# Improving an antibody against YfiT, one mutation at a time

The residue to notice first at this site is a histidine. It sits on a helix of the target, the metal-dependent hydrolase YfiT from Chloroflexota, and one aspartate of the antibody contacts it together with a second histidine. Much of what follows concerns which side chains suit that polar patch and its surroundings. Structures and verdicts alike were computed here; nothing was measured at the bench.

Target sequence, YfiT: MLTTSQRQTCIANIKSFPGDLEQVVKDLSVNQLGLSCPPEHPTLDGDWNIAQTIHHLADSHIHAYTRIKVILTEDRPVLKTWDQAAWAILADVNQTDVMASRLILRGLHDRWATLLEQLAPSDFARVGLHPEMGELAIDHFVETYARHGHGHIRQIEMALRK

Starting antibody, heavy and light variable domains: VH: EVQLLESGGGLVQPGGSLRLSCAASGITFDDDYLMYWVRQAPGKGLEWIGSISLGLVSTTYYADSAKGRFTISRDNSKNTLYLQMNSLRAEDTAVYYCARKDVFDDSGSELWGQGTLVTVSS VL: DIQMTQSPSSLSASVGDRVTITCQASESSEYKTVAWYQQKPGKAPKLLIYRASNLQSGVPSRFSGSGSGTDFTLTISSLQPEDFATYYCQQSHVRSKITWTFGGGTKVEIK

Antibody residues carry the prefix H: or L: and are numbered sequentially along each chain; residues without a prefix belong to the target. The histidine is H148, and its partner is H56. In the starting model, H:D105 hydrogen-bonded to both and to S60, while H:D106 formed a salt bridge with R67. H:D32 paired with R147, and the light chain lay along the strand segment from L129 to G134. Each mutation was tried on the working design, meaning the best one so far.

## CDR-H1 beside E143 and R147

Trial 1 was H:D31S, in CDR-H1. What happened to predicted binding with H:D31S was that it went up, so the serine was carried forward. The aspartate had made only marginal contact with R147. The serine hydrogen-bonded to R147 and rested against E143, and neighboring H:D30 now packed against R147 too, although H:D32 lost its hydrogen bond to T144. A likely reason is charge: a neutral serine can sit beside the acidic E143 without the repulsion an aspartate would feel.

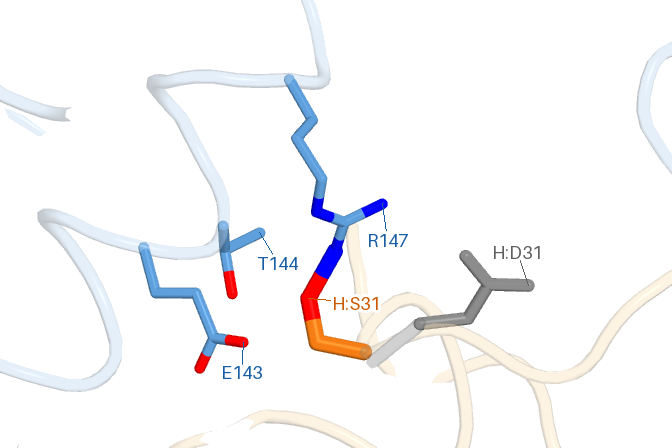
Close-up of H:D31S with E143, T144 and R147; the old side chain is gray, the new one orange and the target blue. Each close-up shows one of several predicted models, with close polar atoms joined by dashes; some don't hold up in repeat predictions, and the text doesn't count them.

## CDR-H3 near H41, CDR-H2 near H140

Trial 2 was H:R100E, in CDR-H3. Predicted effect on affinity, H:R100E: beneficial, and the glutamate joined the working design. The arginine had held no lasting contact with the target. The glutamate hydrogen-bonded to H41, and H:S109 came to pack against the same histidine. Glutamate is a natural hydrogen-bonding partner for histidine, which may account for the gain.

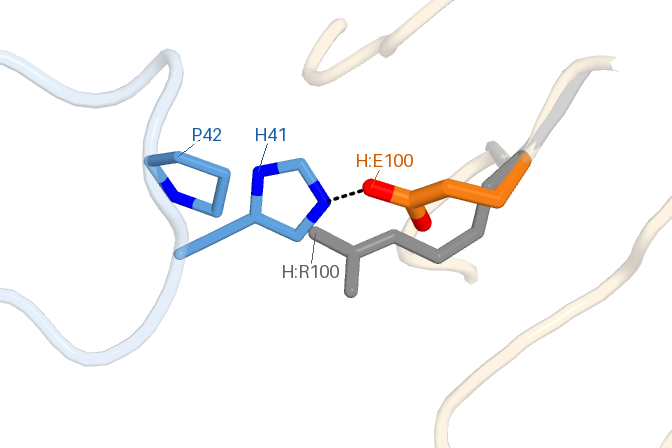
Close-up of H:R100E with H41 and P42.

Trial 3 was H:G55E, in CDR-H2. H:G55E appeared detrimental to predicted binding, and the glycine stayed. That glycine had only brushed E143. The glutamate did find a partner, hydrogen-bonding to H140 and packing on it, but the nearby H:V57 lost its packing on L2, D139 and H140. One plausible cause is the new negative charge, placed in a neighborhood that already holds E143 and D139.

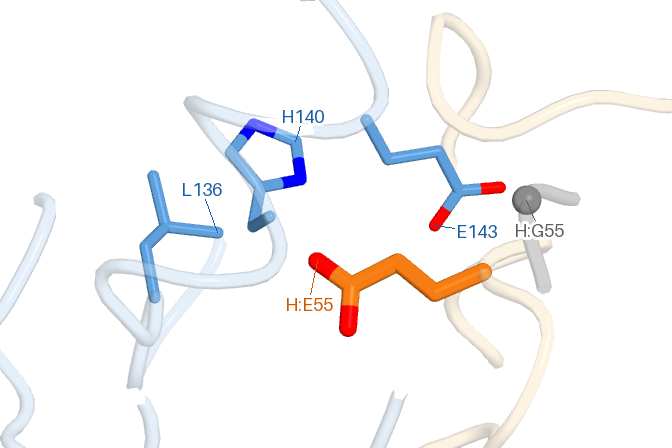
Close-up of H:G55E with L136, H140 and E143.

## CDR-H3, the light chain and CDR-H2

Trial 4 combined three mutations: H:E100Y in CDR-H3, L:Y50R in the light-chain framework and L:I98H in CDR-L3. The complex between the target and this triple variant was predicted to bind more tightly than the working design, and all three were carried forward. H:Y100 gave up the glutamate's hydrogen bond to H41 and packed on T43 instead, while H:Y33 and H:D102 now hydrogen-bonded to H41. L:R50 had only marginal contact with E132, much as the tyrosine before it had with D83. L:H98 kept the isoleucine's packing on E132, M133 and G134, added P131, and hydrogen-bonded to the backbone of G134. Elsewhere, H:S109 lost its packing on H41 and L:Y31 its packing on P131. Because the mutations arrived together, this trial can't say which of them mattered.

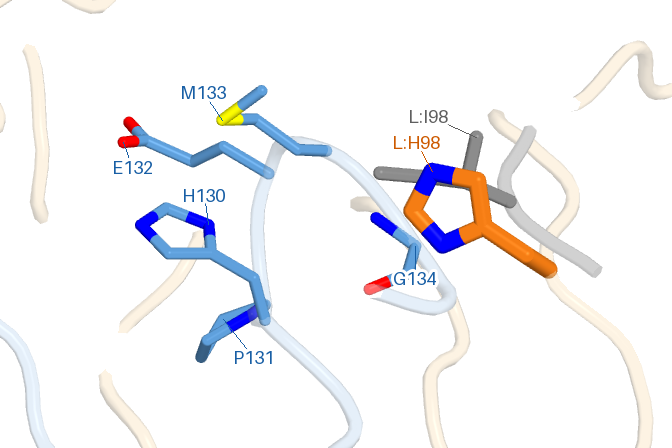
Close-up of L:I98H, one of the three mutations, with H130, P131, E132, M133 and G134.

Trial 5 was H:G55E again, now in the new background. In the event of H:G55E, affinity for the target was predicted to decrease, so the glycine stayed once more. This time the glutamate had no lasting contact at all, and H:V57 again lost its packing on D139 and H140. Repulsion from the acidic surroundings remains a reasonable inference, since it fits both attempts.

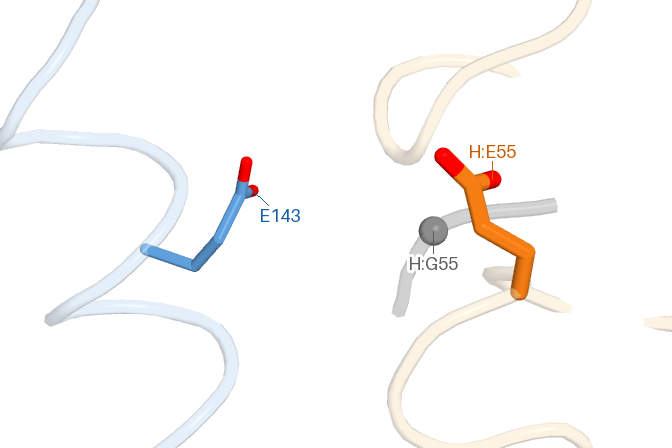
Close-up of H:G55E in the later background, with E143.

## The heavy-chain loops around M133 and E143

Trial 6 was H:L34A, in CDR-H1. For H:L34A, the model expected binding to hold, and the working design kept its leucine. The leucine had packed on M133; the much smaller alanine reached nothing. Hydrogen bonds from H:D102 to H41 and from L:S57 to D45 also disappeared, while L:Y31 regained its packing on P131. The contacts alone would have suggested a loss, so they don't explain the result.

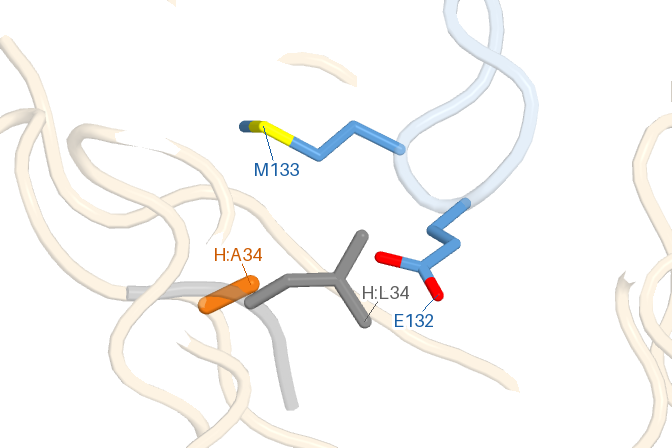
Close-up of H:L34A with E132 and M133.

Trial 7 was H:L56R, in CDR-H2. What happened to predicted binding with H:L56R was that it went down, by a large margin, and the leucine was retained. The leucine had packed on L2 and E143, and its backbone had hydrogen-bonded to E143. The arginine kept only the packing on E143. Farther off, H:D30 lost its salt bridge with R147, and H:D102 gave up H41 and came close to D45, a like charge. An arginine opposite a glutamate sounds attractive, but a long charged side chain is probably a poor replacement for a leucine resting on L2.

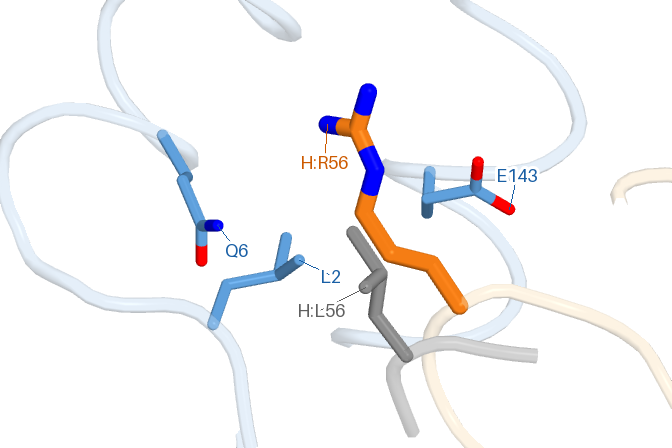
Close-up of H:L56R with L2, Q6 and E143.

## CDR-H3 at H148, CDR-L3 at E132

Trial 8 was H:F104L, in CDR-H3. Predicted effect on affinity, H:F104L: beneficial, and the leucine entered the working design. Both side chains packed on H41 and H148, so the list of contacts doesn't explain the gain. The smaller, non-aromatic leucine may simply fit better between the same neighbors.

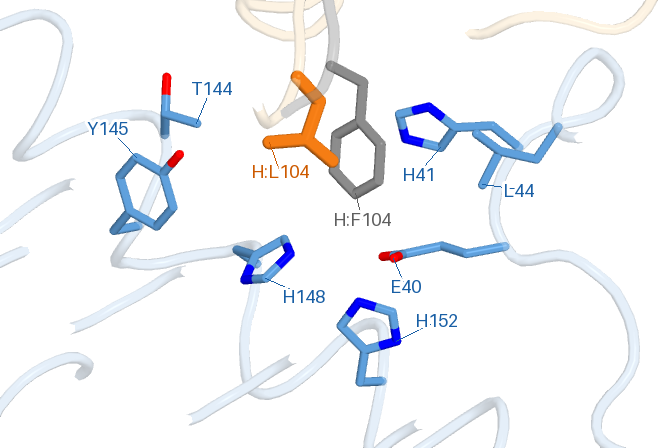
Close-up of H:F104L with H41, L44, T144 and H148 among the target residues drawn.

Trial 9 was L:W100R, in CDR-L3. L:W100R appeared strongly detrimental to predicted binding, and the tryptophan stayed. It had made little contact with E132, whereas the arginine formed a salt bridge with E132 and hydrogen-bonded to its backbone. H:K101 gained a salt bridge with E132 as well. Against that, H:S31 lost its packing on E143 and H:D32 its contacts with H41. Why a local gain came with such a large predicted loss isn't clear from the contacts.

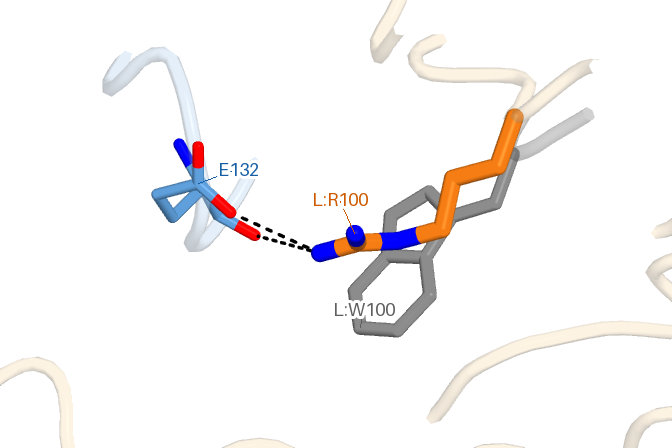
Close-up of L:W100R with E132.

## CDR-H1 at T144, CDR-H3 at the histidines

Trial 10 was H:S31T, in CDR-H1. The complex between the target and the H:S31T variant was predicted to bind far less tightly than the working design, which kept its serine. The threonine retained the hydrogen bonds to T144 and R147 and the packing on E143, and added packing on H140. Nothing in those contacts accounts for the drop; crowding by the extra methyl group is a possibility.

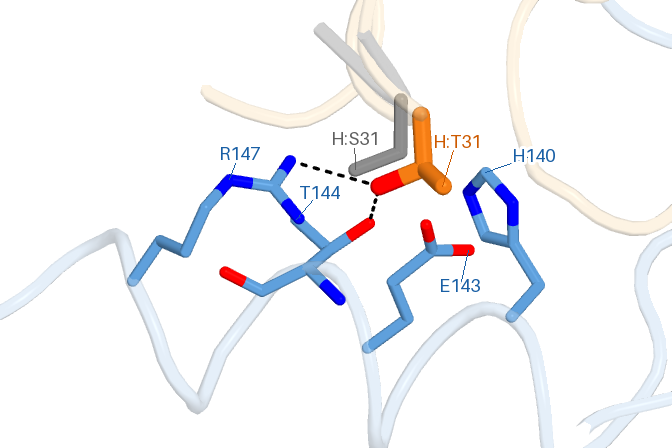
Close-up of H:S31T with H140, E143, T144 and R147.

Trial 11 was H:D105Y, in CDR-H3. In the event of H:D105Y, affinity for the target was predicted to decrease sharply, and the aspartate stayed. By this stage it hydrogen-bonded to H56, S60, Y145 and H148. The tyrosine packed on L44, H56, W82, Q84 and H148 but made none of those hydrogen bonds. H:D32 also lost its contacts with H41. The likely reason is that a bulky aromatic ring can't stand in for a small, charged aspartate in such a polar patch.

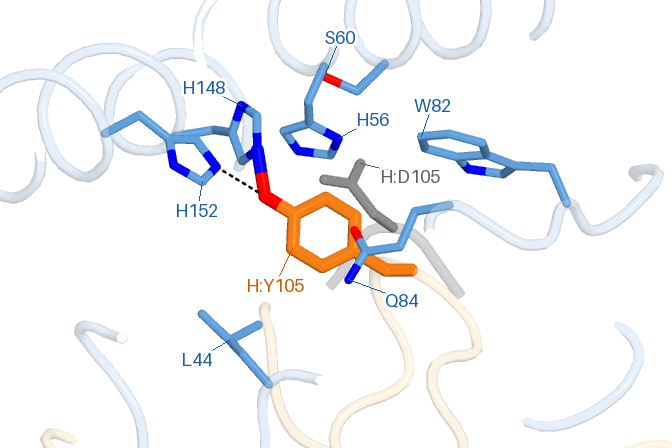
Close-up of H:D105Y with H56, S60, W82, Q84 and H148 among the target residues drawn.

## CDR-L3 along the strand

Trial 12 was L:H98I, in CDR-L3, restoring the residue found in the starting antibody. For L:H98I, the model expected binding to hold, and the histidine was kept. The isoleucine lost the histidine's hydrogen bonds to the backbone of E132 and G134 but still packed on E132, M133 and G134. That shared packing may be what counts here. The result also hints that L:I98H was not the main source of the gain in trial 4, though the background had changed since then.

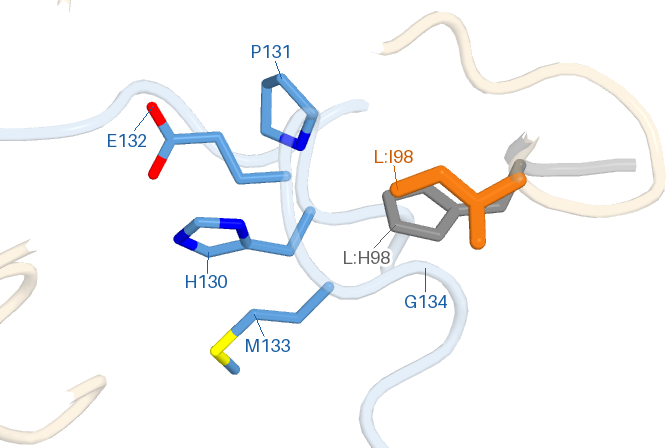
Close-up of L:H98I with H130, P131, E132, M133 and G134.

## The start of CDR-H1, beside P42

Trial 13 was H:I27G, in CDR-H1. What happened to predicted binding with H:I27G was that it went down a long way, and the isoleucine stayed. It had packed on P42; the glycine, with no side chain to offer, touched nothing. H:D30 lost its packing on R147, H:S31 its packing on E143 and H:D32 its hydrogen bond to H41. The missing hydrophobic side chain is the probable cause.

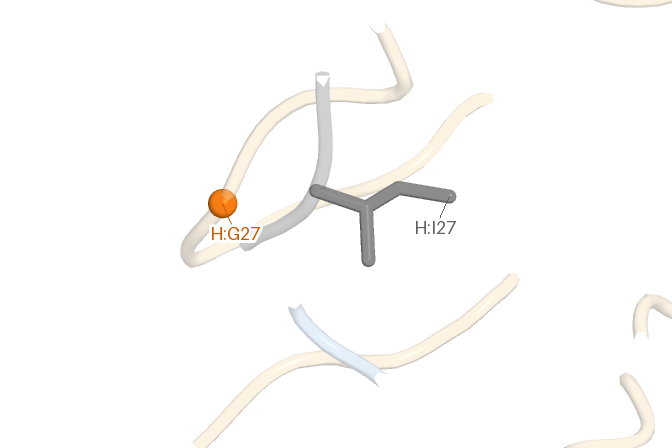
Close-up of H:I27G, with the old binder laid onto the new pose; no target residue is close enough to be drawn.

Trial 14 was H:G26I, one position earlier. Predicted effect on affinity, H:G26I: strongly detrimental, and the glycine stayed. It had grazed P42, while the isoleucine had no lasting contact. H:S31 again lost E143, and H:D32 lost H41. A large side chain where there had been none may have disturbed the loop.

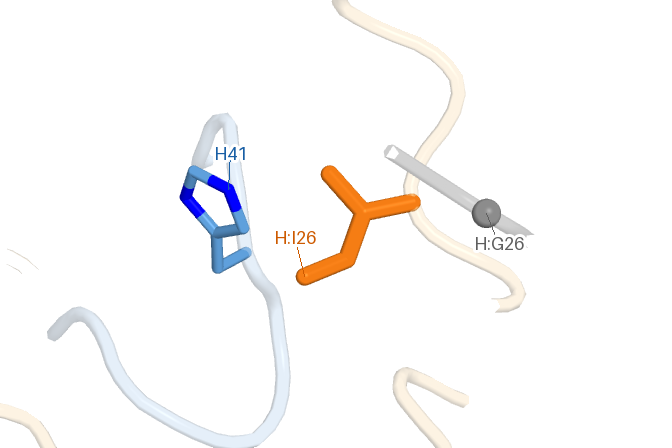
Close-up of H:G26I with H41.

## CDR-H2 against L2 and D139

Trial 15 was H:V57L, in CDR-H2. H:V57L appeared strongly detrimental to predicted binding, and the valine stayed. The valine had packed on L2, D139 and H140, with a backbone hydrogen bond to E143. The leucine kept D139 and H140 but exchanged L2 for M1 and lost the backbone hydrogen bond. Even this small increase in size may have been too much for the spot.

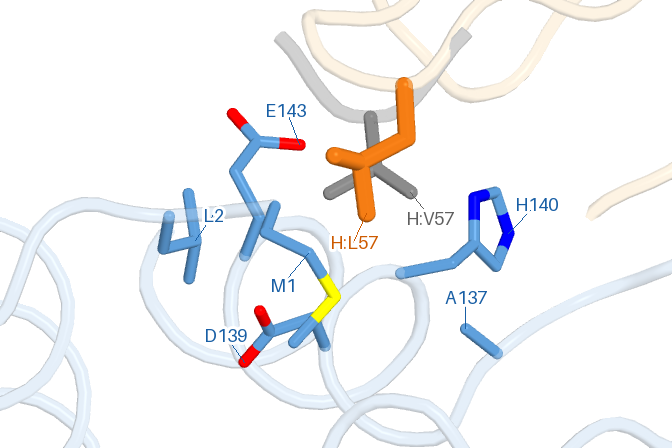
Close-up of H:V57L with M1, L2, D139, H140 and E143.

The best design overall was therefore the one reached in trial 8, predicted to bind far better than the starting antibody. It carries H:D31S, H:R100Y, H:F104L, L:Y50R and L:I98H.

Final design, heavy and light variable domains: VH: EVQLLESGGGLVQPGGSLRLSCAASGITFDSDYLMYWVRQAPGKGLEWIGSISLGLVSTTYYADSAKGRFTISRDNSKNTLYLQMNSLRAEDTAVYYCAYKDVLDDSGSELWGQGTLVTVSS VL: DIQMTQSPSSLSASVGDRVTITCQASESSEYKTVAWYQQKPGKAPKLLIRRASNLQSGVPSRFSGSGSGTDFTLTISSLQPEDFATYYCQQSHVRSKHTWTFGGGTKVEIK

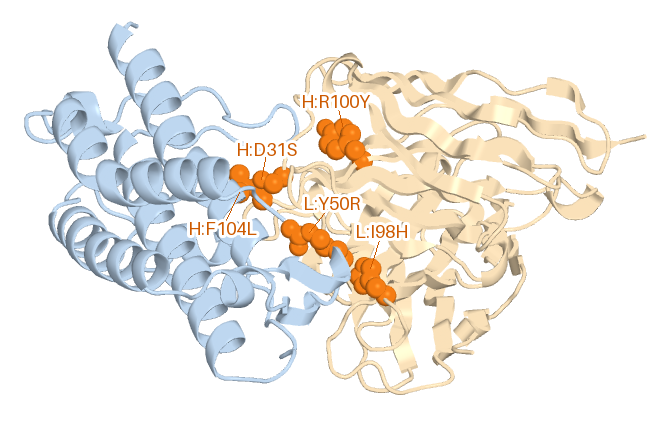
The whole final complex, with the target in pale blue, the binder in pale orange and the side chains that differ from the start as orange spheres.

## What this target wants from a binder

The predictions favor a small acidic residue at H:105, facing H56, S60, Y145 and H148, and a tyrosine there was costly. They favor a serine at H:31, between E143 and R147, over both aspartate and threonine. Acidic H:D30 and H:D32 pair with R147, and H:D106 pairs with R67, but none of these three was itself varied.

Around them, the predictions favor modest hydrophobic side chains of the right size: isoleucine at H:27 on P42, leucine at H:56 on L2, valine at H:57, and leucine rather than phenylalanine at H:104. Glycine is preferred at H:26 and H:55, with isoleucine and glutamate respectively being the changes to avoid.

Some positions look forgiving. Alanine matched leucine at H:34, and isoleucine matched histidine at L:98. Others remain uncertain: tyrosine at H:100 and arginine at L:50 arrived together with another change, so their separate value is unknown. Finally, a new contact is no guarantee. L:W100R gained a salt bridge and H:G55E once gained a hydrogen bond, yet both were predicted to weaken binding.